# Mutations in a nanobody designed against a ketosteroid isomerase-like protein

The target is a ketosteroid isomerase-like protein from Actinomycetes.

Target sequence: METPREVFARLSGGIGRGEWDTLGELYAPDAVVTMPFDPRRTRLRGRDEVARHFAAAAALPITLSPDNVRVHETADPEVIVAEYDYAGPDFRMANVQVLRIRDGLIVESRDYHDHAAIAAALRR

Starting nanobody sequence: QLQLVESGGGLVQAGGSMRLSCAASGSISGPAMGWHRQAPGKQRELVAAIYSDVTVYDDSVKGRFTISRDNTKNTVYLQMNSLKVEDTAVYYCARKELGYTGLLYWGQGTQVTVSS

Structure prediction before any mutation:
């Protein structure tokens, strides 16, 4: 059984390697992902919506490579907090993600991204 | 030496339709493909992109523009319907390699002019 740290390592590593087609498999069929800093208040419900979100991210004209990853365990053994940067040739932003992992799958995630920085990068 | 060659641009009346094509010299099945545009005095902006079976559109073109591709012909298309004067721009085909480098390759562009 993969630990929460190992699951996050597979997620971040897959993003860095460009393995966008398989990242949805890390999520439970009924997983919920929210993006609290997104002004649109985006919510992804279920593995299929997550997979399409990753494919949409892959389509964007920016490079997202995880860097400076720090994972913090919490008193709840299912819950971790990950701090990391996304970095590319002309782009860098800090991110925080709070994940609940159960039975080796992500069941819930709150993804704190700098959506303004992403929008600015897309205009270049 | 990857090359992207756009075609299909020109003059069109507002409300009209136009289809752009982008012929690539190599396979387009693996990377993300897209169309960007640059209007006079503005920055280049993403119009539409496609990866696998997923498409992404700028809000200003949703419902009017459709991106598609034919992997056997290494060609990406942009179908533009209900054209508006504000769609006037140079349209560029783009290819994004995935993975660590994420390199973007651009075509030379094709002018689209929408007259009122």
């Amino acid at each position: 059984m993969e630990t929460p740290r190992e699951v996050f390592a597979r997620l971040s590593g897959g993003i860095g390697r460009g393995e966008w087609d398989t990242l949805g498999e890390l999520y439970a069929p009924d997983a919920v992902v929210t993006m609290p800093f997104d002004p649109r208040r985006t919510r992804l419900r279920g593995r299929d919506e997550v997979a399409r979100h990753f494919a949409a991210a892959a389509a964007l004209p920016i490079t997202l490579s995880p860097d400076n990853v720090r994972v913090h365990e919490t008193a709840d053994p299912e819950v971790i907090v990950a701090e990391y940067d996304y970095a590319g040739p002309d782009f860098r932003m800090a991110n925080v993600q709070v994940l609940r992992i159960r039975d080796g799958l992500i069941v819930e995630s709150r993804d704190y991204h700098d959506h303004a920085a992403i929008a600015a990068a897309l205009r270049r | 030496q990857l090359q992207l060659v756009e075609s299909g641009g020109g003059l069109v009346q507002a409300g009209g339709s136009m289809r752009l094509s982008c012929a690539a010299s190599g396979s387009i099945s693996g990377p993300a493909m897209g169309w960007h545009r640059q209007a006079p005095g503005k920055q280049r902006e993403l119009v539409a992109a496609i990866y696998s079976d997923v498409t992404v559109y700028d809000d200003s073109v949703k419902g009017r523009f459709t991106i598609s591709r034919d992997n056997t012909k290494n060609t990406v298309y942009l179908q533009m319907n209900s054209l508006k004067v504000e769609d006037t721009a140079v349209y560029y085909c783009a290819r994004k390699e995935l993975g660590y480098t994420g390199l973007l390759y651009w075509g030379q562009g094709t002018q689209v002019t929408v007259s009122s």

All structures and effects on binding described here are computational predictions, not measurements.

## Y to W at position 51 and Y to I at position 100

Together, these mutations are predicted to impair binding severely. In the starting template, Y51 of CDR2 hydrogen-bonds to target D21 and rests against target A55, A58 and A59, while Y100 of CDR3 contacts target G16 and R17. The variant cannot be placed reliably on the target, and either mutation could be responsible.

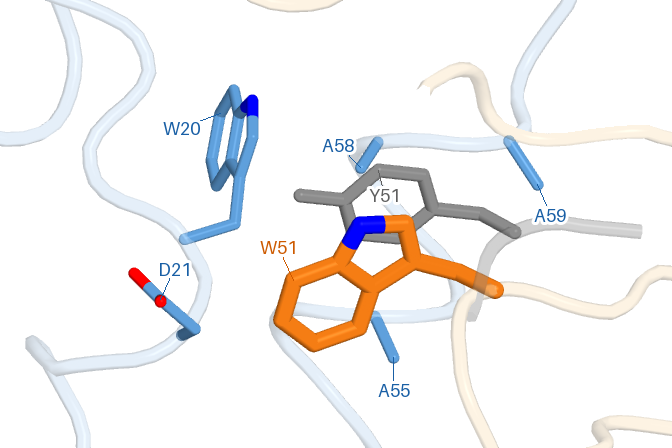
Y to W at position 51, with the old side chain gray, the new one orange, and target W20, D21, A55, A58 and A59 blue. These views use one predicted model apiece and draw its polar contacts as dashes; the text follows the consensus of the predictions, so the two can differ.

## Y to R at position 51 and Y to N at position 100

This pair is predicted to be harmful. Binder R51 forms a salt bridge with target D21 but gives up the packing against target A55, and binder N100 only grazes the target. Binder V54 also loses contact with target R52, and binder K96 its hydrogen bond to target A58. The new charge pair apparently does not offset these losses.

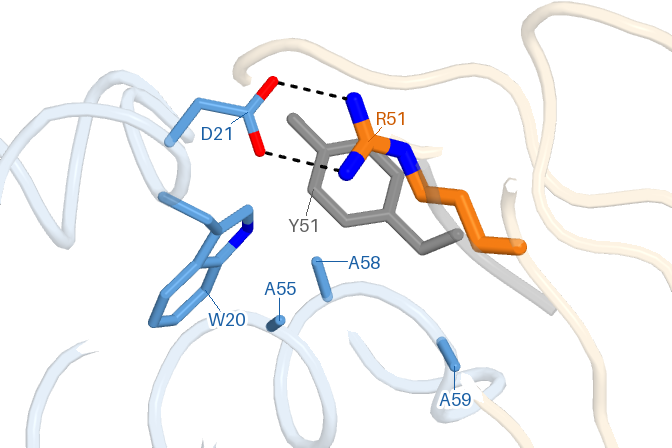
Y to R at position 51, beside target W20, D21, A55, A58 and A59.

## I to K at position 50

Lysine at this CDR2 position is predicted to be very harmful. Binder I50 only brushes target A59, so lost contacts do not explain why the variant lacks a dependable binding mode. The charge may disturb the nanobody's own packing.

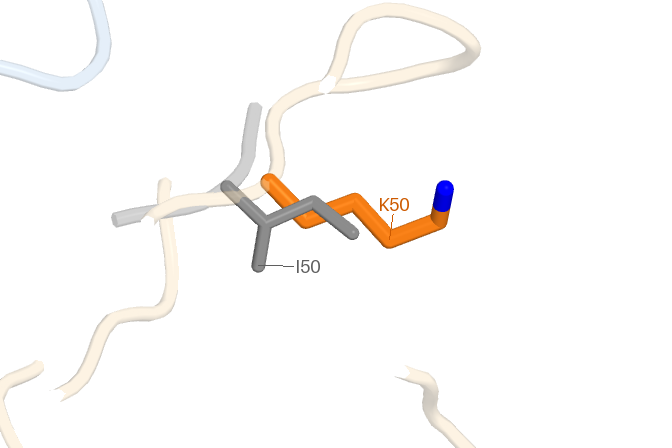
I to K at position 50, with no target residue near enough to draw.

## A to F at position 32

This CDR1 mutation is predicted to impair binding greatly. Binder A32 sits against target A59, whereas the variant yields no convincing complex. A phenyl ring probably needs more room than this close approach to the target helix allows.

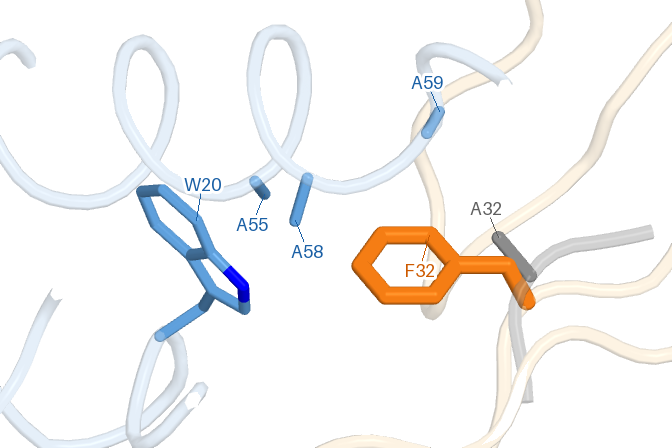
A to F at position 32, with target W20, A55, A58 and A59.

## K to L at position 96

Replacing this CDR3 lysine is predicted to be strongly harmful. Binder K96 donates hydrogen bonds to the backbone of target A58, L60 and I62, where a helix gives way to a loop. Exposed carbonyl oxygens at a helix end suit a positive amino group. Leucine has no such group, which may explain the variant's uncertain placement.

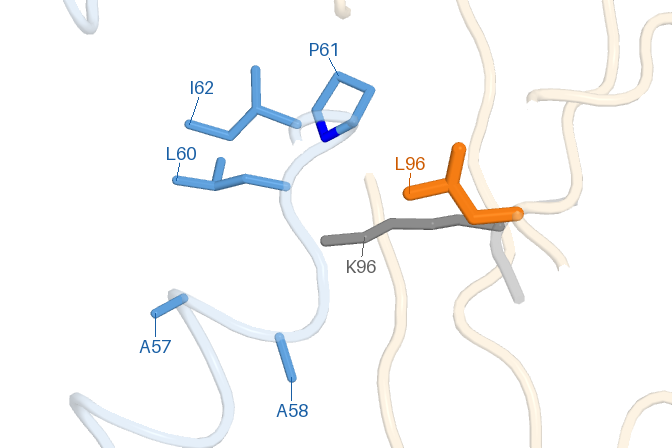
K to L at position 96, overlaid on the template's pose near target A58, L60 and I62.

## V to L at position 54 and L to V at position 98

Although conservative, these exchanges are predicted to impair binding severely. Binder V54 lies against target R52, A55 and A56, and binder L98 against target W20. The variant has no reliable orientation, perhaps through crowding at 54, reduced reach at 98, or both.

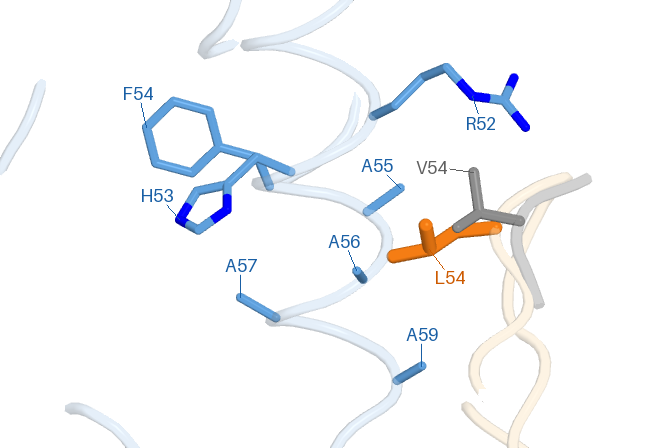
V to L at position 54, overlaid on the template's pose near target R52, A55 and A56.

## A to M at position 49

Methionine here is predicted to be very harmful. Like A32, binder A49 touches target A59, and enlarging it likewise leaves no credible complex. Both results suggest that this target alanine needs small partners.

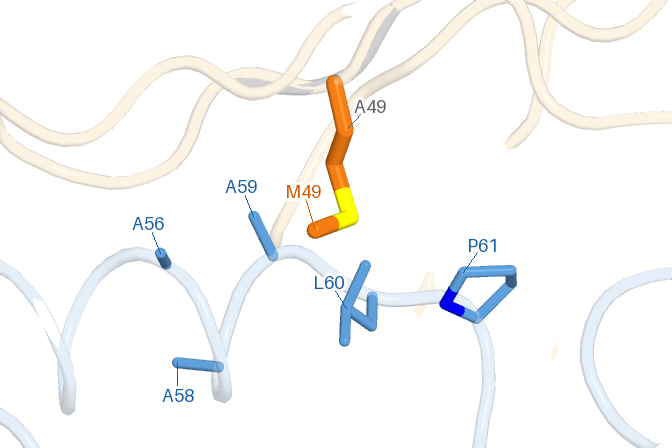
A to M at position 49, overlaid on the template's pose near target A59, L60 and P61.

## P to Y at position 31

This CDR1 mutation is predicted to be helpful, and the variant becomes the template. Neither residue makes a persistent target contact, so direct interactions do not explain the gain. Removing proline's backbone constraint might let the loop settle differently.

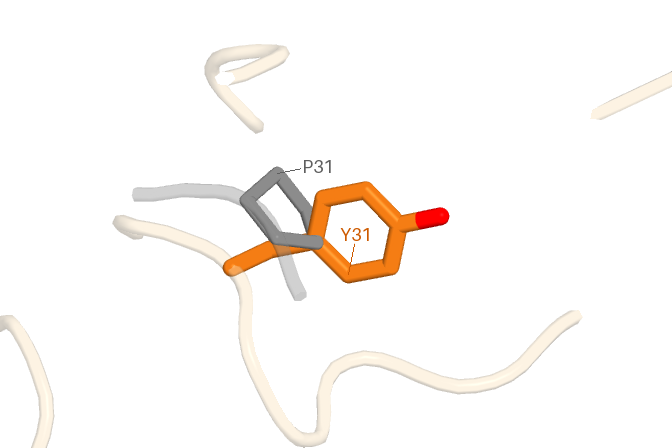
P to Y at position 31, with no target residue within drawing range.

## G to W at position 99 and L to W at position 104

Two tryptophans in CDR3 are predicted to impair binding greatly. Binder G99 skims target G16, R17, G18 and T63, while binder L104 rests on target P61. The variant cannot be positioned with confidence, possibly because one or both rings are too bulky.

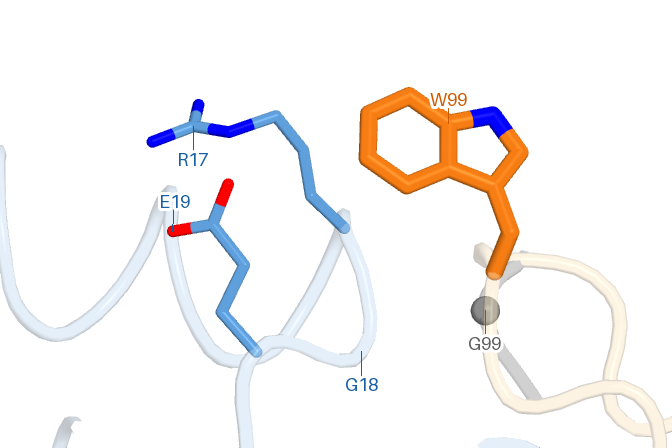
G to W at position 99, beside target R17, G18 and E19.

## L to Y at position 104

Tyrosine at 104 is predicted to be harmful. It preserves the contact with target P61, but binder E45 and D58 both lose salt bridges to target R123. The larger ring may shift the nanobody enough to separate these pairs.

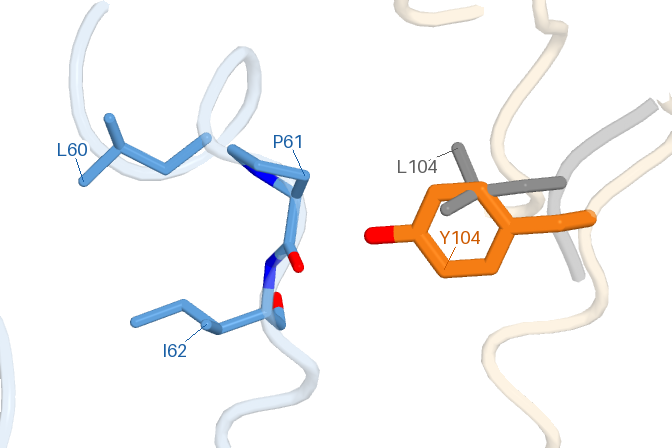
L to Y at position 104, with target L60, P61 and I62.

## Y to N at position 100

On its own, this mutation is predicted to improve binding, and it joins Y31 in the template. Binder Y100 makes only glancing contacts at this stage, whereas N100 hydrogen-bonds to target S65 and to the backbone of target I15, G16 and L64. Binder T101 gains a backbone hydrogen bond to target T63, although binder K96 loses its bond to target I62.

A compact amide, able to donate and accept hydrogen bonds, seems well suited to this exposed backbone. The same asparagine made little contact alongside R51 and P31, so its benefit apparently depends on the surrounding sequence.

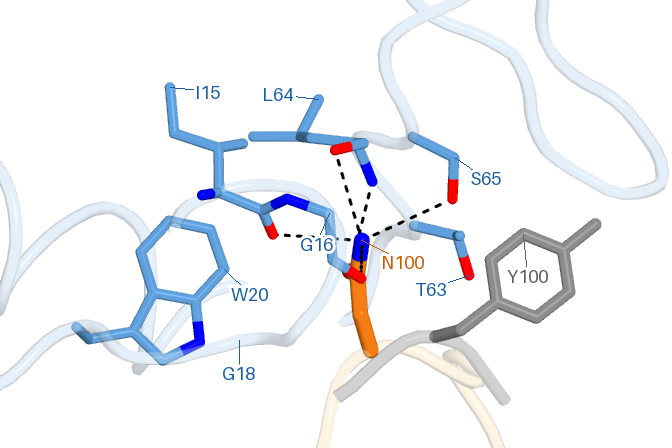
Y to N at position 100, among target I15, G16, T63, L64 and S65.

## I to K at position 50 and K to Y at position 96

This combination is predicted to be strongly harmful. It removes the amino group that bonds to target A58 and L60, and no trustworthy complex emerges. Since K50 was already damaging alone, the tyrosine's share is unknown.

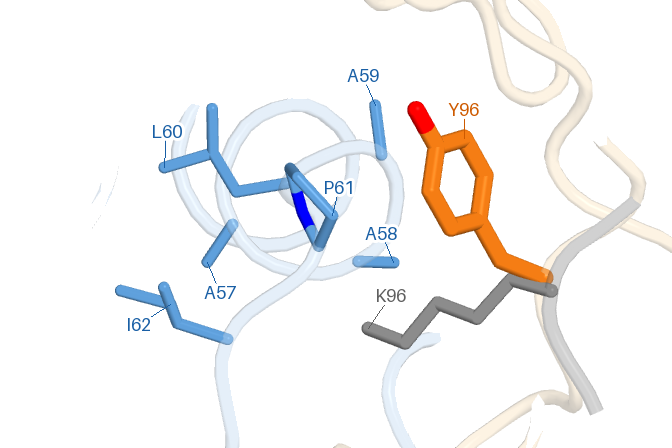
K to Y at position 96, overlaid on the template's pose near target A58, L60 and I62.

## K to S at position 96 and N to Q at position 100

Both replacements are polar, yet together they are predicted to impair binding severely. Binder K96 and N100 each hydrogen-bond to the target backbone, and without them the binding mode is unresolved. Serine may be too short, or glutamine too long, to reproduce that geometry.

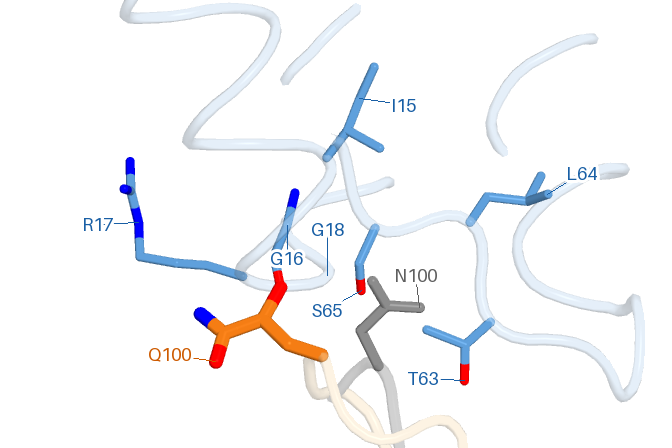
N to Q at position 100, with target I15, G16, L64 and S65.

## V to L at position 56 and L to W at position 104

Enlarging these two side chains is predicted to be very harmful. Binder L56 keeps valine's contacts with target A56 and L60 and adds target A59, while binder W104 still meets target P61. Elsewhere, however, binder H36 parts from target P61, binder Y51 from target A59, and binder D59 from its salt-bridge partner, target R40. Added bulk seems to preserve local packing at the expense of the wider fit.

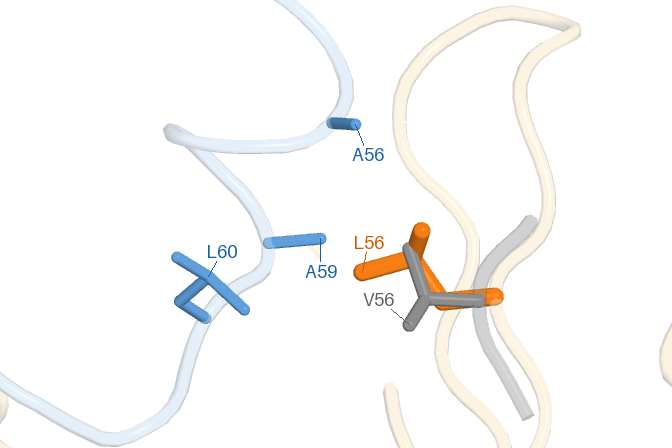
V to L at position 56, beside target A56, A59 and L60.

## S to K at position 52 and E to L at position 97

These mutations are predicted to be helpful, and both enter the template. Binder S52 has no lasting target contact, but K52 reaches target D21 to form a salt bridge. Neither residue at 97 engages the target consistently. Binder K96 and N100 gain packing against target L60 and L64, respectively, while binder T101 loses its bond to target T63. The salt bridge is a plausible source of the gain, though neither mutation is tested alone.

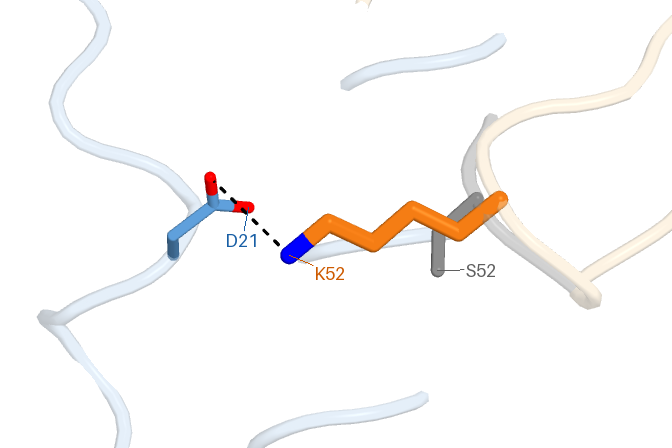
S to K at position 52, with target D21.

## V to K at position 54

Lysine at 54 is predicted to impair binding greatly. Valine fits against target R52, A55 and A56, while the variant finds no well-defined placement. A long, positive side chain probably suits neither the small nonpolar patch nor the nearby arginine.

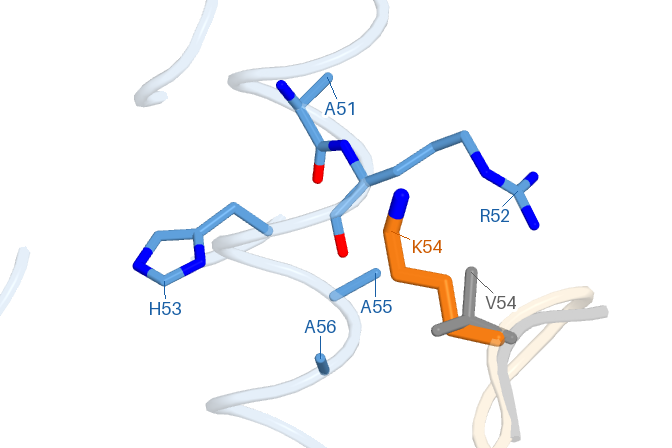
V to K at position 54, overlaid on the template's pose near target R52, A55 and A56.

## K to V at position 96 and N to F at position 100

Making both positions hydrophobic is predicted to be severely harmful. Neither new side chain can supply the template's hydrogen bonds, from K96 to target A58 and L60 or from N100 to target I15, L64 and S65. That loss probably explains the absence of a reliable complex.

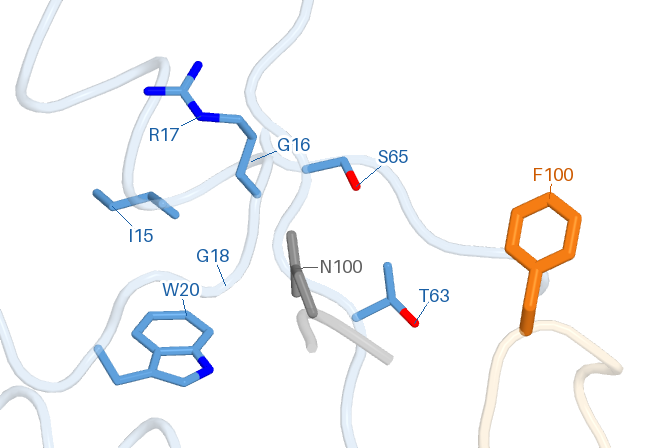
N to F at position 100, overlaid on the template's pose near target I15, W20 and S65.

## T to A at position 55 and G to P at position 99

This pair is predicted to improve binding, and both mutations are kept. Binder position 55 makes no stable target contact before or after. Where G99 only brushes the surface, P99 sits against target G18 and forms a backbone hydrogen bond to target W20. Binder N100 trades its bond to target S65 for one to the backbone of target G16 and gains packing against target T63. Binder T101 and target I62 also form a hydrogen bond between their backbones. Proline may hold CDR3 in a favorable shape, although the alanine could also contribute.

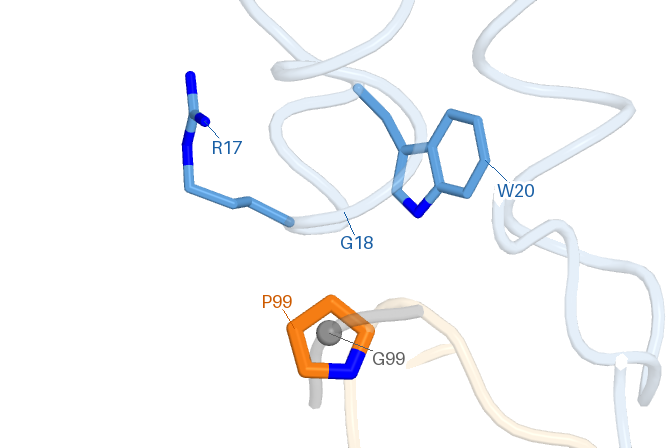
G to P at position 99, beside target R17, G18 and W20.

## The accumulated mutations

This last variant is the best overall, with predicted binding much improved over the start. It carries Y31, K52, A55, L97, P99 and N100.

Final sequence: QLQLVESGGGLVQAGGSMRLSCAASGSISGYAMGWHRQAPGKQRELVAAIYKDVAVYDDSVKGRFTISRDNTKNTVYLQMNSLKVEDTAVYYCARKLLPNTGLLYWGQGTQVTVSS

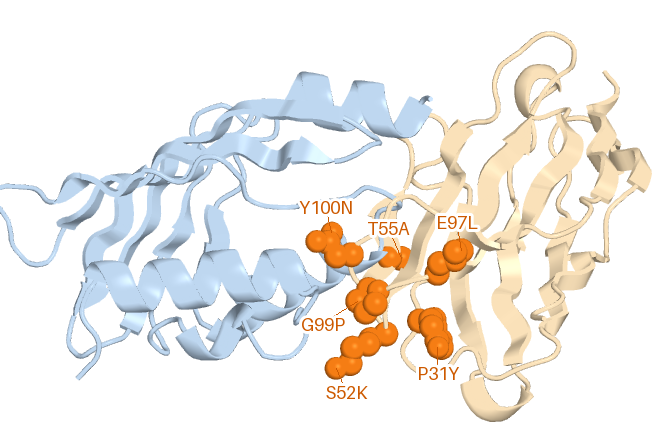
The final complex, with the target pale blue, the binder pale orange and the side chains that differ from the start as orange spheres.

## What the target wants from a binder

The predictions favor compact nonpolar side chains against the target's alanine-rich helix: binder A32 and A49 beside target A59, and binder V54 and V56 around target A56. Nearby, binder Y51 combines packing with a hydrogen bond to target D21, and binder K52 and D53 supply complementary charges for target D21 and R52.

In CDR3, they favor side chains that hydrogen-bond to exposed target backbone, with lysine at 96 for the helix end and asparagine at 100 for target I15, G16 and L64. Proline at 99 and leucine at 104 add packing against target G18 and P61.

The models argue against extra bulk at binder positions 32, 49 and 104, lysine at 50 or 54, and any tested replacement of binder K96.